Side-chain choices for a minibinder against the HflX G domain

The chemical problem at this site is a mixed surface: hydrophobic side chains, loop backbone and acidic residues lie close together, and any polar group a binder buries must be compensated for the water it loses. The target is the Hflx-type G domain of the GTPase HflX from Treponema denticola, and the binder is a helical miniprotein of 81 residues. Nothing here is measured at the bench; the structures and binding effects are all computed predictions.

Target sequence: KIGAIVGYTNAGKSSLLKKLSGAEVFTEDKLFATLDAETRKVFLQTGEKNIQILLTDTVGFVSNLPHQLIDAFRSTLEEAALADFLIIVCDAAHPAMPECLEVTKKVLDELSCSDKPSIIAINKMDDIFDEAQLLNLKERYPEAVEISVTTGQGLEGLKKKITDIIIFDK

Starting binder: SLRERRIRNGKYVLDALRPYLKEQGVEDVDEVMEYLEKVVETGRARAIKRIIDLFQEGFEKNNLQKALEKMLEFAKEFLAQ

Predicted complex (target, then binder):
């Protein structure tokens, strides 16, 4: 199974990949040779099962791209359609996060990824101290996984959601 | 093939960036694009991603001239390997 991490520049995609892969403690070159991308092995535990998957990083979105660049930059995400599932990473502290998430979903829909299993990971929760903002995020995005790559918050929950996708889609 | 699609899409990005960067007053665009086109033609996903990430960094920081300079430095280093 191959997952693609998508989302905005600086939302933490590369850091998430590195954190989940464990600094490449276990590497096999066979699958990396075929992808030629920044792809790493990730090991997931579910009970007594050990599941190995591949996660790949993608080009980041930038909010407010000029109109003349949008179609060209969108085309670079066509490889995400080849993944078996998506992890959409968002920055909880970014004032325009909801708008950017909706743009990301629209772009993925145009690439025929709307039926692809996906997980929304709201990153940088360690930067949110306003209790009202925390409640608003939970109300607006109840199915999202709230994480902090920096502190490790929520990463086990993210791994469980990934495992559920892989087992269900067998 | 995936490599051919990657090259096509990378060229599309460069073709959009060239006139945009010129409109923004960035200098040396045509000269740098010649190097970037060679990088894109290799079909190496990491190299193409790096070029795009450098543009996005410069766009976010409102310093497109420096982004182009970083792209040139990367391209020369990559092509020398």

Each variant is built on the running best, initially the starting binder, and compared with it. All changes are in the binder.

1. This variant combines p.Tyr12Lys and p.Gln56Lys. Binder Tyr12, in helix 1, rests against target Asp71 and Ala72. Binder Gln56, in helix 3, hydrogen-bonds to the target's Thr9 and Gly60 backbone and touches its Val62 and Phe73. With both changes, the binder is predicted to bind the target less tightly. The pose shifts, leaving Lys12 with only target Ala72 and Lys56 with only target Val62. Lost hydrogen bonds and thinner packing probably contribute, though this comparison cannot divide the cost between the changes.

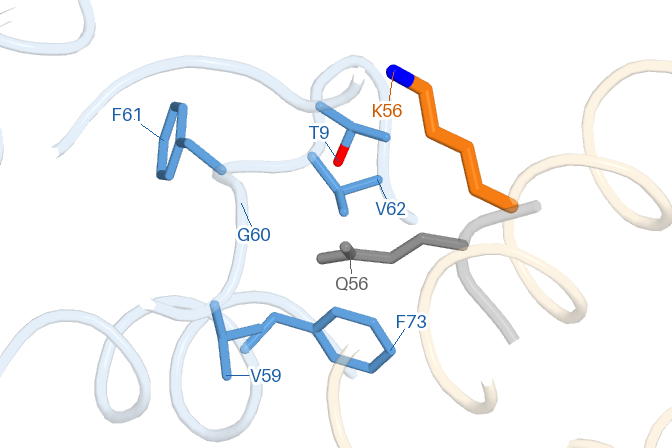
The p.Gln56Lys change, with the old side chain in gray, the new one in orange, and target Thr9, Val59, Gly60, Phe61, Val62 and Phe73 in blue. Each close-up shows one of several predicted models, with close polar atoms joined by dashes; the text counts only contacts that most of the models share.

2. The change p.Ala45Lys replaces a helix 3 alanine that only grazes target Asp36 and Ala37. Its computed effect on binding, judged against the running best, is roughly neutral. In a shifted pose, the lysine reaches target Glu38, Asp57 and Thr58, hydrogen-bonds to the target's Thr56 and Asp57 backbone, and forms a salt bridge with its Glu79. Meanwhile, binder Lys49 loses its salt bridge to target Asp57, so gains and losses may cancel. The starting binder remains the running best.

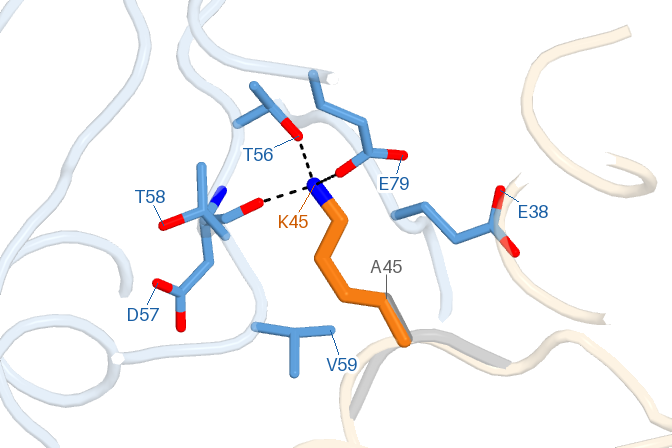
The p.Ala45Lys change, with the old binder overlaid on the new pose, beside target Glu38, Thr56, Asp57, Thr58, Val59 and Glu79.

3. Here p.Arg46Ser and p.Gln56Tyr come together in helix 3. Binder Arg46 touches target Ala37, while binder Gln56 hydrogen-bonds to target Thr9 and Gly60 and lies against target Val62 and Phe73. Introduced into the binder, the pair gives a predicted affinity that is improved. The serine touches target Leu35 and hydrogen-bonds to its backbone. The tyrosine gives up the Thr9 bond but keeps the Gly60 backbone bond and the hydrophobic contacts. A ring with a polar tip plausibly suits this greasy patch edged by backbone, but neither change can be credited alone. Both are carried forward.

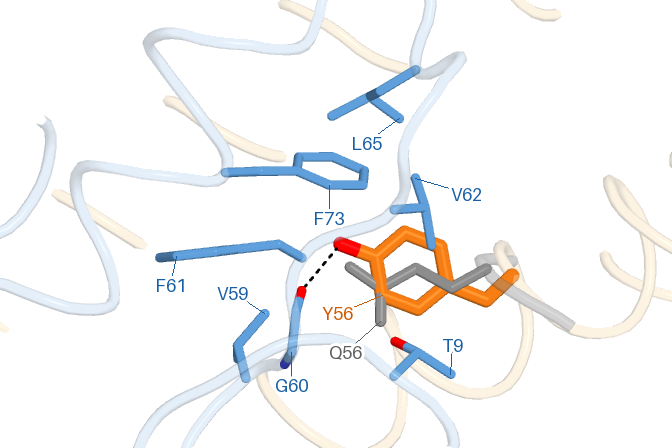
The p.Gln56Tyr change among target Thr9, Val59, Gly60, Phe61, Val62, Leu65 and Phe73.

4. The change p.Glu77Ala falls in helix 4, where the glutamate has no lasting contact with the target. Judged against the running best, this variant's modelled hold on the target is firmer. The alanine makes no lasting contact either, so the interface does not explain the result. Alanine's high helix propensity or the removal of a negative charge from a binder facing an acidic site might help, but both are conjecture. The change is kept.

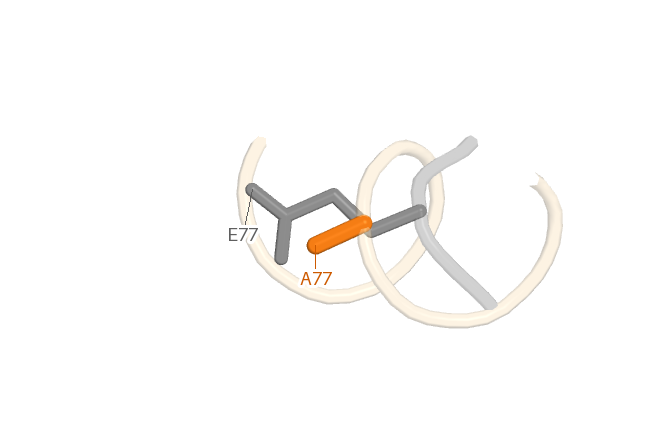
The p.Glu77Ala change, with no target residue near enough to draw.

5. This variant pairs p.Ala45His with p.Phe59Tyr, both in helix 3. Binder Ala45 now just brushes target Glu79, and binder Phe59 lies against target Asn64 and Pro66. With these changes, the binder is expected to bind less tightly. The histidine touches target Asp36 and Glu38 and hydrogen-bonds to the target's Glu79 and Asp57 backbone. The tyrosine stays on Pro66 and bonds to the Asn64 backbone. The new bonds may not repay the cost of stripping water from these polar groups, and either change could be responsible.

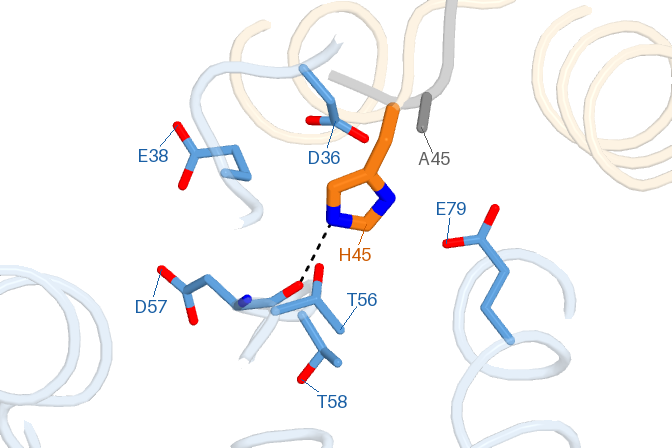
The p.Ala45His change near target Asp36, Glu38, Thr56, Asp57, Thr58 and Glu79.

6. The change p.Tyr20Phe removes the hydroxyl from a helix 1 ring that sits against target Pro66, Gln68 and Leu69. The predicted effect on binding, relative to the running best, is a reduction. Phenylalanine retains the proline and leucine contacts but no longer reaches the glutamine. The hydroxyl may therefore help the ring fit the polar rim of this hydrophobic patch, although no hydrogen bond from it to the target is evident.

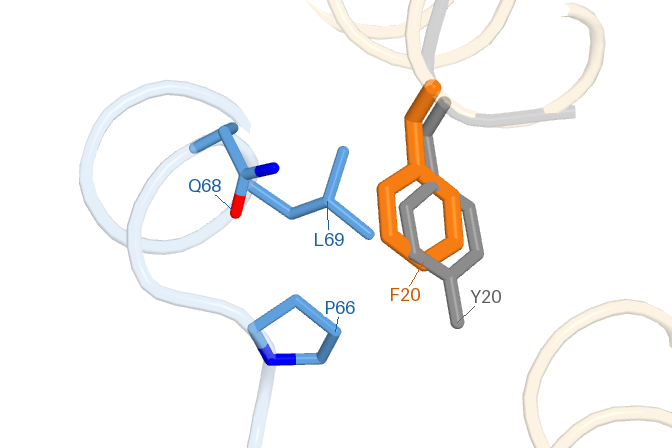
The p.Tyr20Phe change beside target Pro66, Gln68 and Leu69.

7. In p.Val13Phe, the residue replaced is a helix 1 valine that contacts target Ala72 and Phe73. Introduced into the binder, the change gives a computed affinity that is severely compromised. The ring touches target Ala72 and Thr76 but misses Phe73, and binder Leu17 loses its contacts with target Leu69 and Phe73. The likely reason is that phenylalanine is too large for this space and pries apart the neighbouring hydrophobic packing.

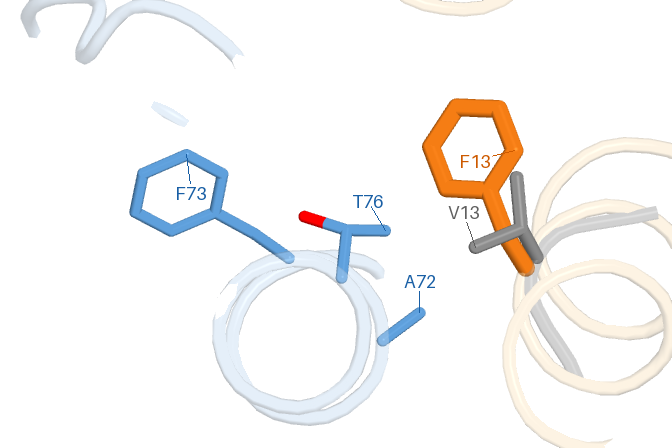
The p.Val13Phe change with target Ala72, Phe73 and Thr76.

8. The change p.Tyr56Leu replaces the helix 3 tyrosine, which touches target Gly60, Val62 and Phe73 and hydrogen-bonds to that glycine's backbone. Compared with the running best, this variant's predicted hold is looser. Leucine contacts target Thr9, Val62 and Phe73, but its side chain cannot form a hydrogen bond. This suggests that hydrophobic contact supplies only part of what the position needs.

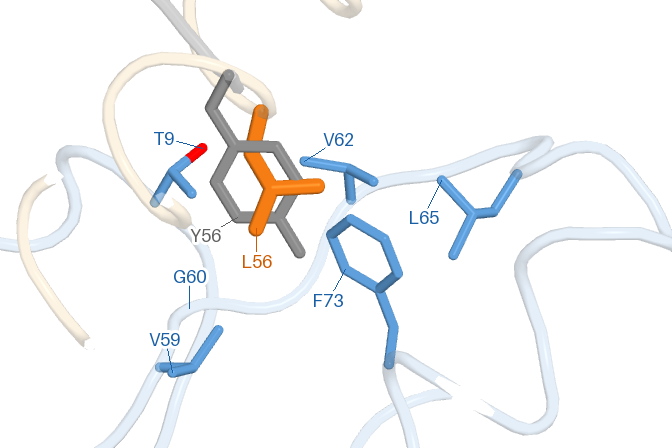
The p.Tyr56Leu change among target Thr9, Val59, Gly60, Val62, Leu65 and Phe73.

9. In p.Phe59Asn, a small amide replaces the helix 3 ring that rests on target Asn64 and Pro66. With this change, the binder is modelled as binding about as tightly as before. Asparagine only skims Pro66, while binder Arg5 gains a salt bridge to target Glu78. Either the phenyl ring contributes little or adjustments elsewhere make up for it. The running best keeps its phenylalanine.

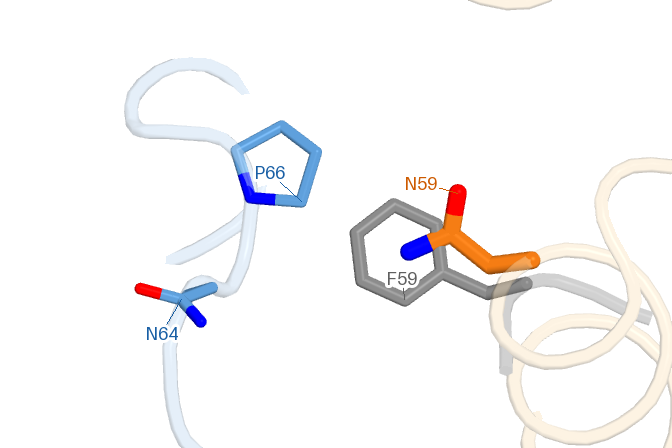
The p.Phe59Asn change next to target Asn64 and Pro66.

10. The change p.Tyr56Phe takes the hydroxyl off the helix 3 tyrosine that bonds to the target's Gly60 backbone and contacts its Val62 and Phe73. Judged against the running best, the computed effect on binding is a reduction. The ring still lies against target Val59, Gly60, Val62 and Phe73, but the hydrogen bond is gone. Together with the leucine result, this points to the backbone bond as a real part of tyrosine's predicted advantage.

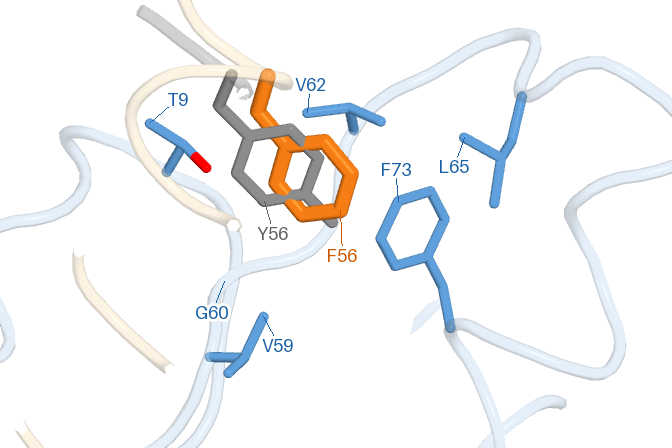
The p.Tyr56Phe change with target Thr9, Val59, Gly60, Val62, Leu65 and Phe73.

11. The change p.Glu23Thr shortens a helix 1 residue that hydrogen-bonds to target Gln68. Once introduced, it gives a predicted affinity that is slightly compromised. Threonine makes no persistent contact with the target, probably because it cannot reach. The small cost is consistent with a peripheral hydrogen bond that competes with water.

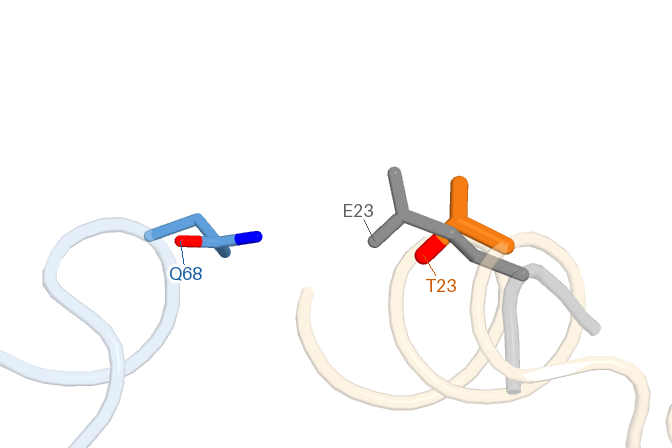
The p.Glu23Thr change and target Gln68.

12. In p.Tyr12Arg, the residue replaced is the helix 1 tyrosine, now lying across target Asp71, Ala72 and Ser75. Against the running best, the variant's modelled hold on the target is looser. Arginine makes only glancing contact with those residues and target Glu78. Despite the nearby acids it forms no steady salt bridge, so a flexible cation seems a poor substitute for a flat ring on this stretch of helix.

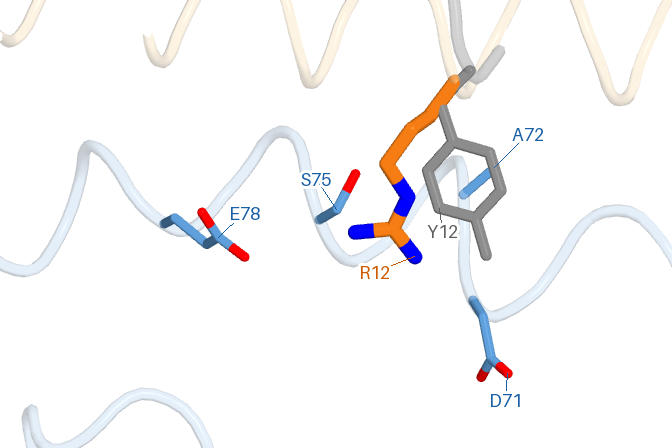
The p.Tyr12Arg change beside target Asp71, Ala72, Ser75 and Glu78.

13. Here p.Tyr12Lys comes alone, replacing the same ring over target Asp71, Ala72 and Ser75. With this change, the binder is predicted to bind less tightly. Lysine merely brushes the alanine and serine. As with arginine, lost ring packing is the likely cause, and it may also account for some of the loss in variant 1.

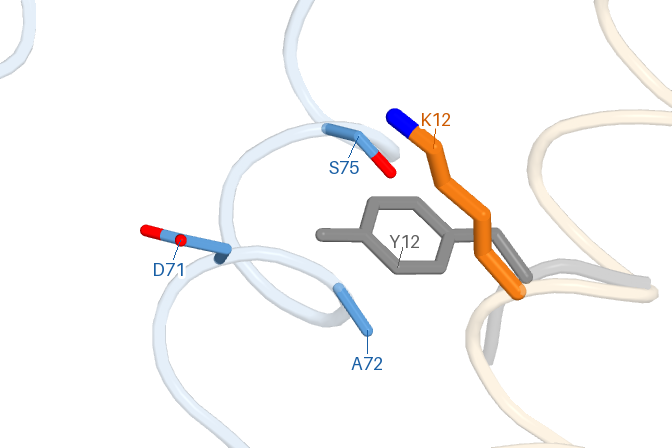
The p.Tyr12Lys change beside target Asp71, Ala72 and Ser75.

14. The change p.Ile52Met replaces a branched helix 3 residue seated on target Val59 and Phe73. Its expected effect on binding, compared with the running best, is a reduction. Methionine keeps those contacts and adds target Thr76, but binder Tyr12 comes away from target Asp71, Ala72 and Ser75. The longer chain may alter how the helices sit, gaining a local contact at the expense of useful packing elsewhere.

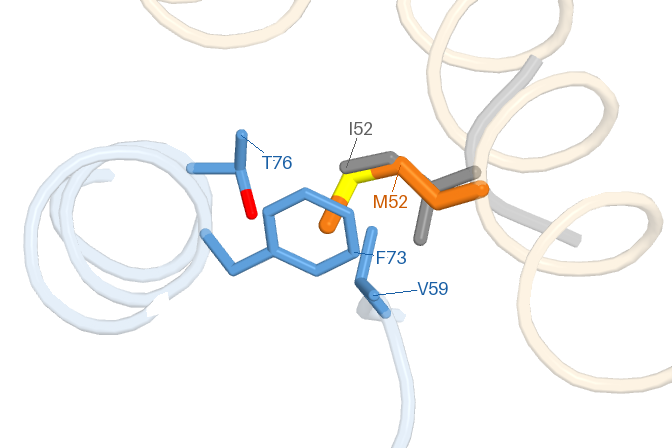
The p.Ile52Met change with target Val59, Phe73 and Thr76.

15. In p.Arg6Asn, the residue replaced is a helix 1 arginine that lies against target Glu79 and forms a salt bridge with it. Introduced into the binder, the change gives a computed affinity that is compromised. Asparagine scarcely reaches the glutamate, and binder Asn9 loses its hydrogen bond to target Glu78. Binder Arg5 picks up salt bridges to both acids, apparently without making up the loss, which suggests that the placement of the charge matters.

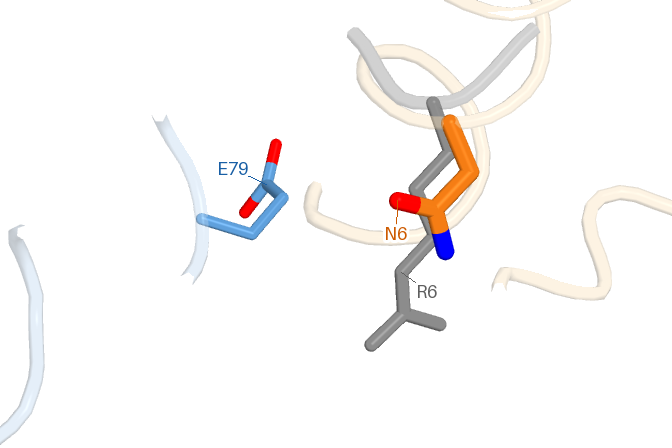
The p.Arg6Asn change and target Glu79.

16. The change p.Phe59Trp enlarges the helix 3 ring that contacts target Asn64 and Pro66. Judged against the running best, this variant's predicted hold is slightly firmer. The indole spreads across target Val62, Asn64, Leu65 and Pro66. Wider coverage of the loop probably explains the gain, and its small size fits the earlier tolerance of asparagine here. The change is kept.

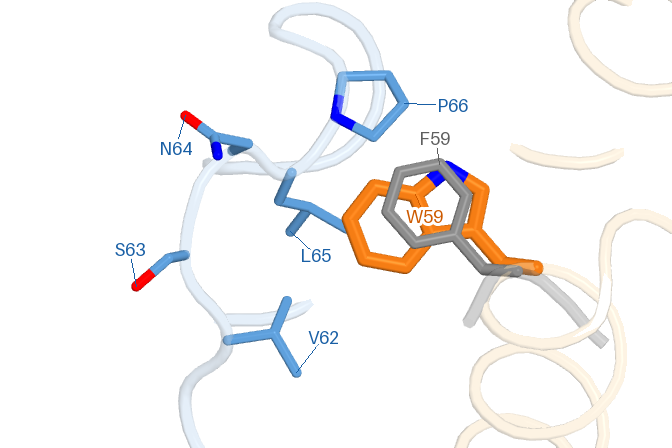
The p.Phe59Trp change along target Val62, Ser63, Asn64, Leu65 and Pro66.

The best design overall carries p.Arg46Ser, p.Gln56Tyr, p.Phe59Trp and p.Glu77Ala. It is predicted to bind far better than the starting binder, and its interface is modelled with confidence.

Final binder: SLRERRIRNGKYVLDALRPYLKEQGVEDVDEVMEYLEKVVETGRASAIKRIIDLFYEGWEKNNLQKALEKMLEFAKAFLAQ

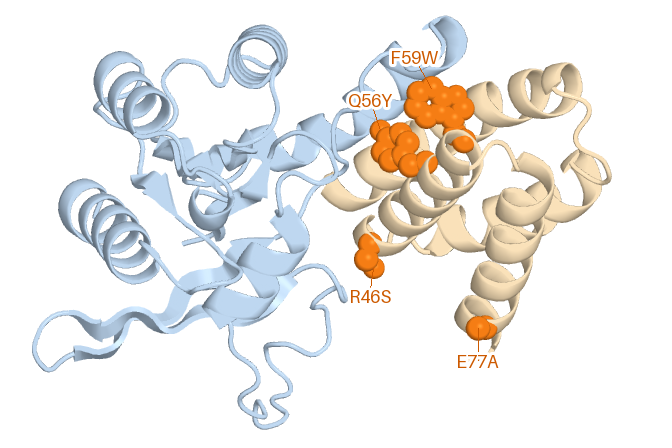
The whole final complex, with the target in pale blue, the binder in pale orange, and side chains that differ from the start as orange spheres.

For this target, the predictions favor a closely fitted hydrophobic centre, with binder Val13, Leu17, Ile52 and Phe55 gathered around target Phe73. Around that centre they favor aromatic side chains: binder Tyr56 bonding to the target's Gly60 backbone, Tyr12 against the target helix, Tyr20 by target Pro66 and Leu69, and, more weakly, Trp59 across the loop. The acidic flank is met by long basic side chains, with binder Arg6 pairing with target Glu79, and the untested binder Arg44 and Lys49 with target Asp36, Glu38 and Asp57. Binder Glu23 helps a little at the rim, alanine is preferred to glutamate at binder position 77, and the separate value of binder Ser46 is unknown.

In the binder, the predictions argue most strongly against a bulky ring at position 13. They also disfavor methionine at 52, flexible cations at 12, a short neutral residue at 6, and loss of the hydroxyl at 20 or 56. Extra polar contacts from position 45 bring no evident benefit, so a new contact is best judged by what it displaces elsewhere.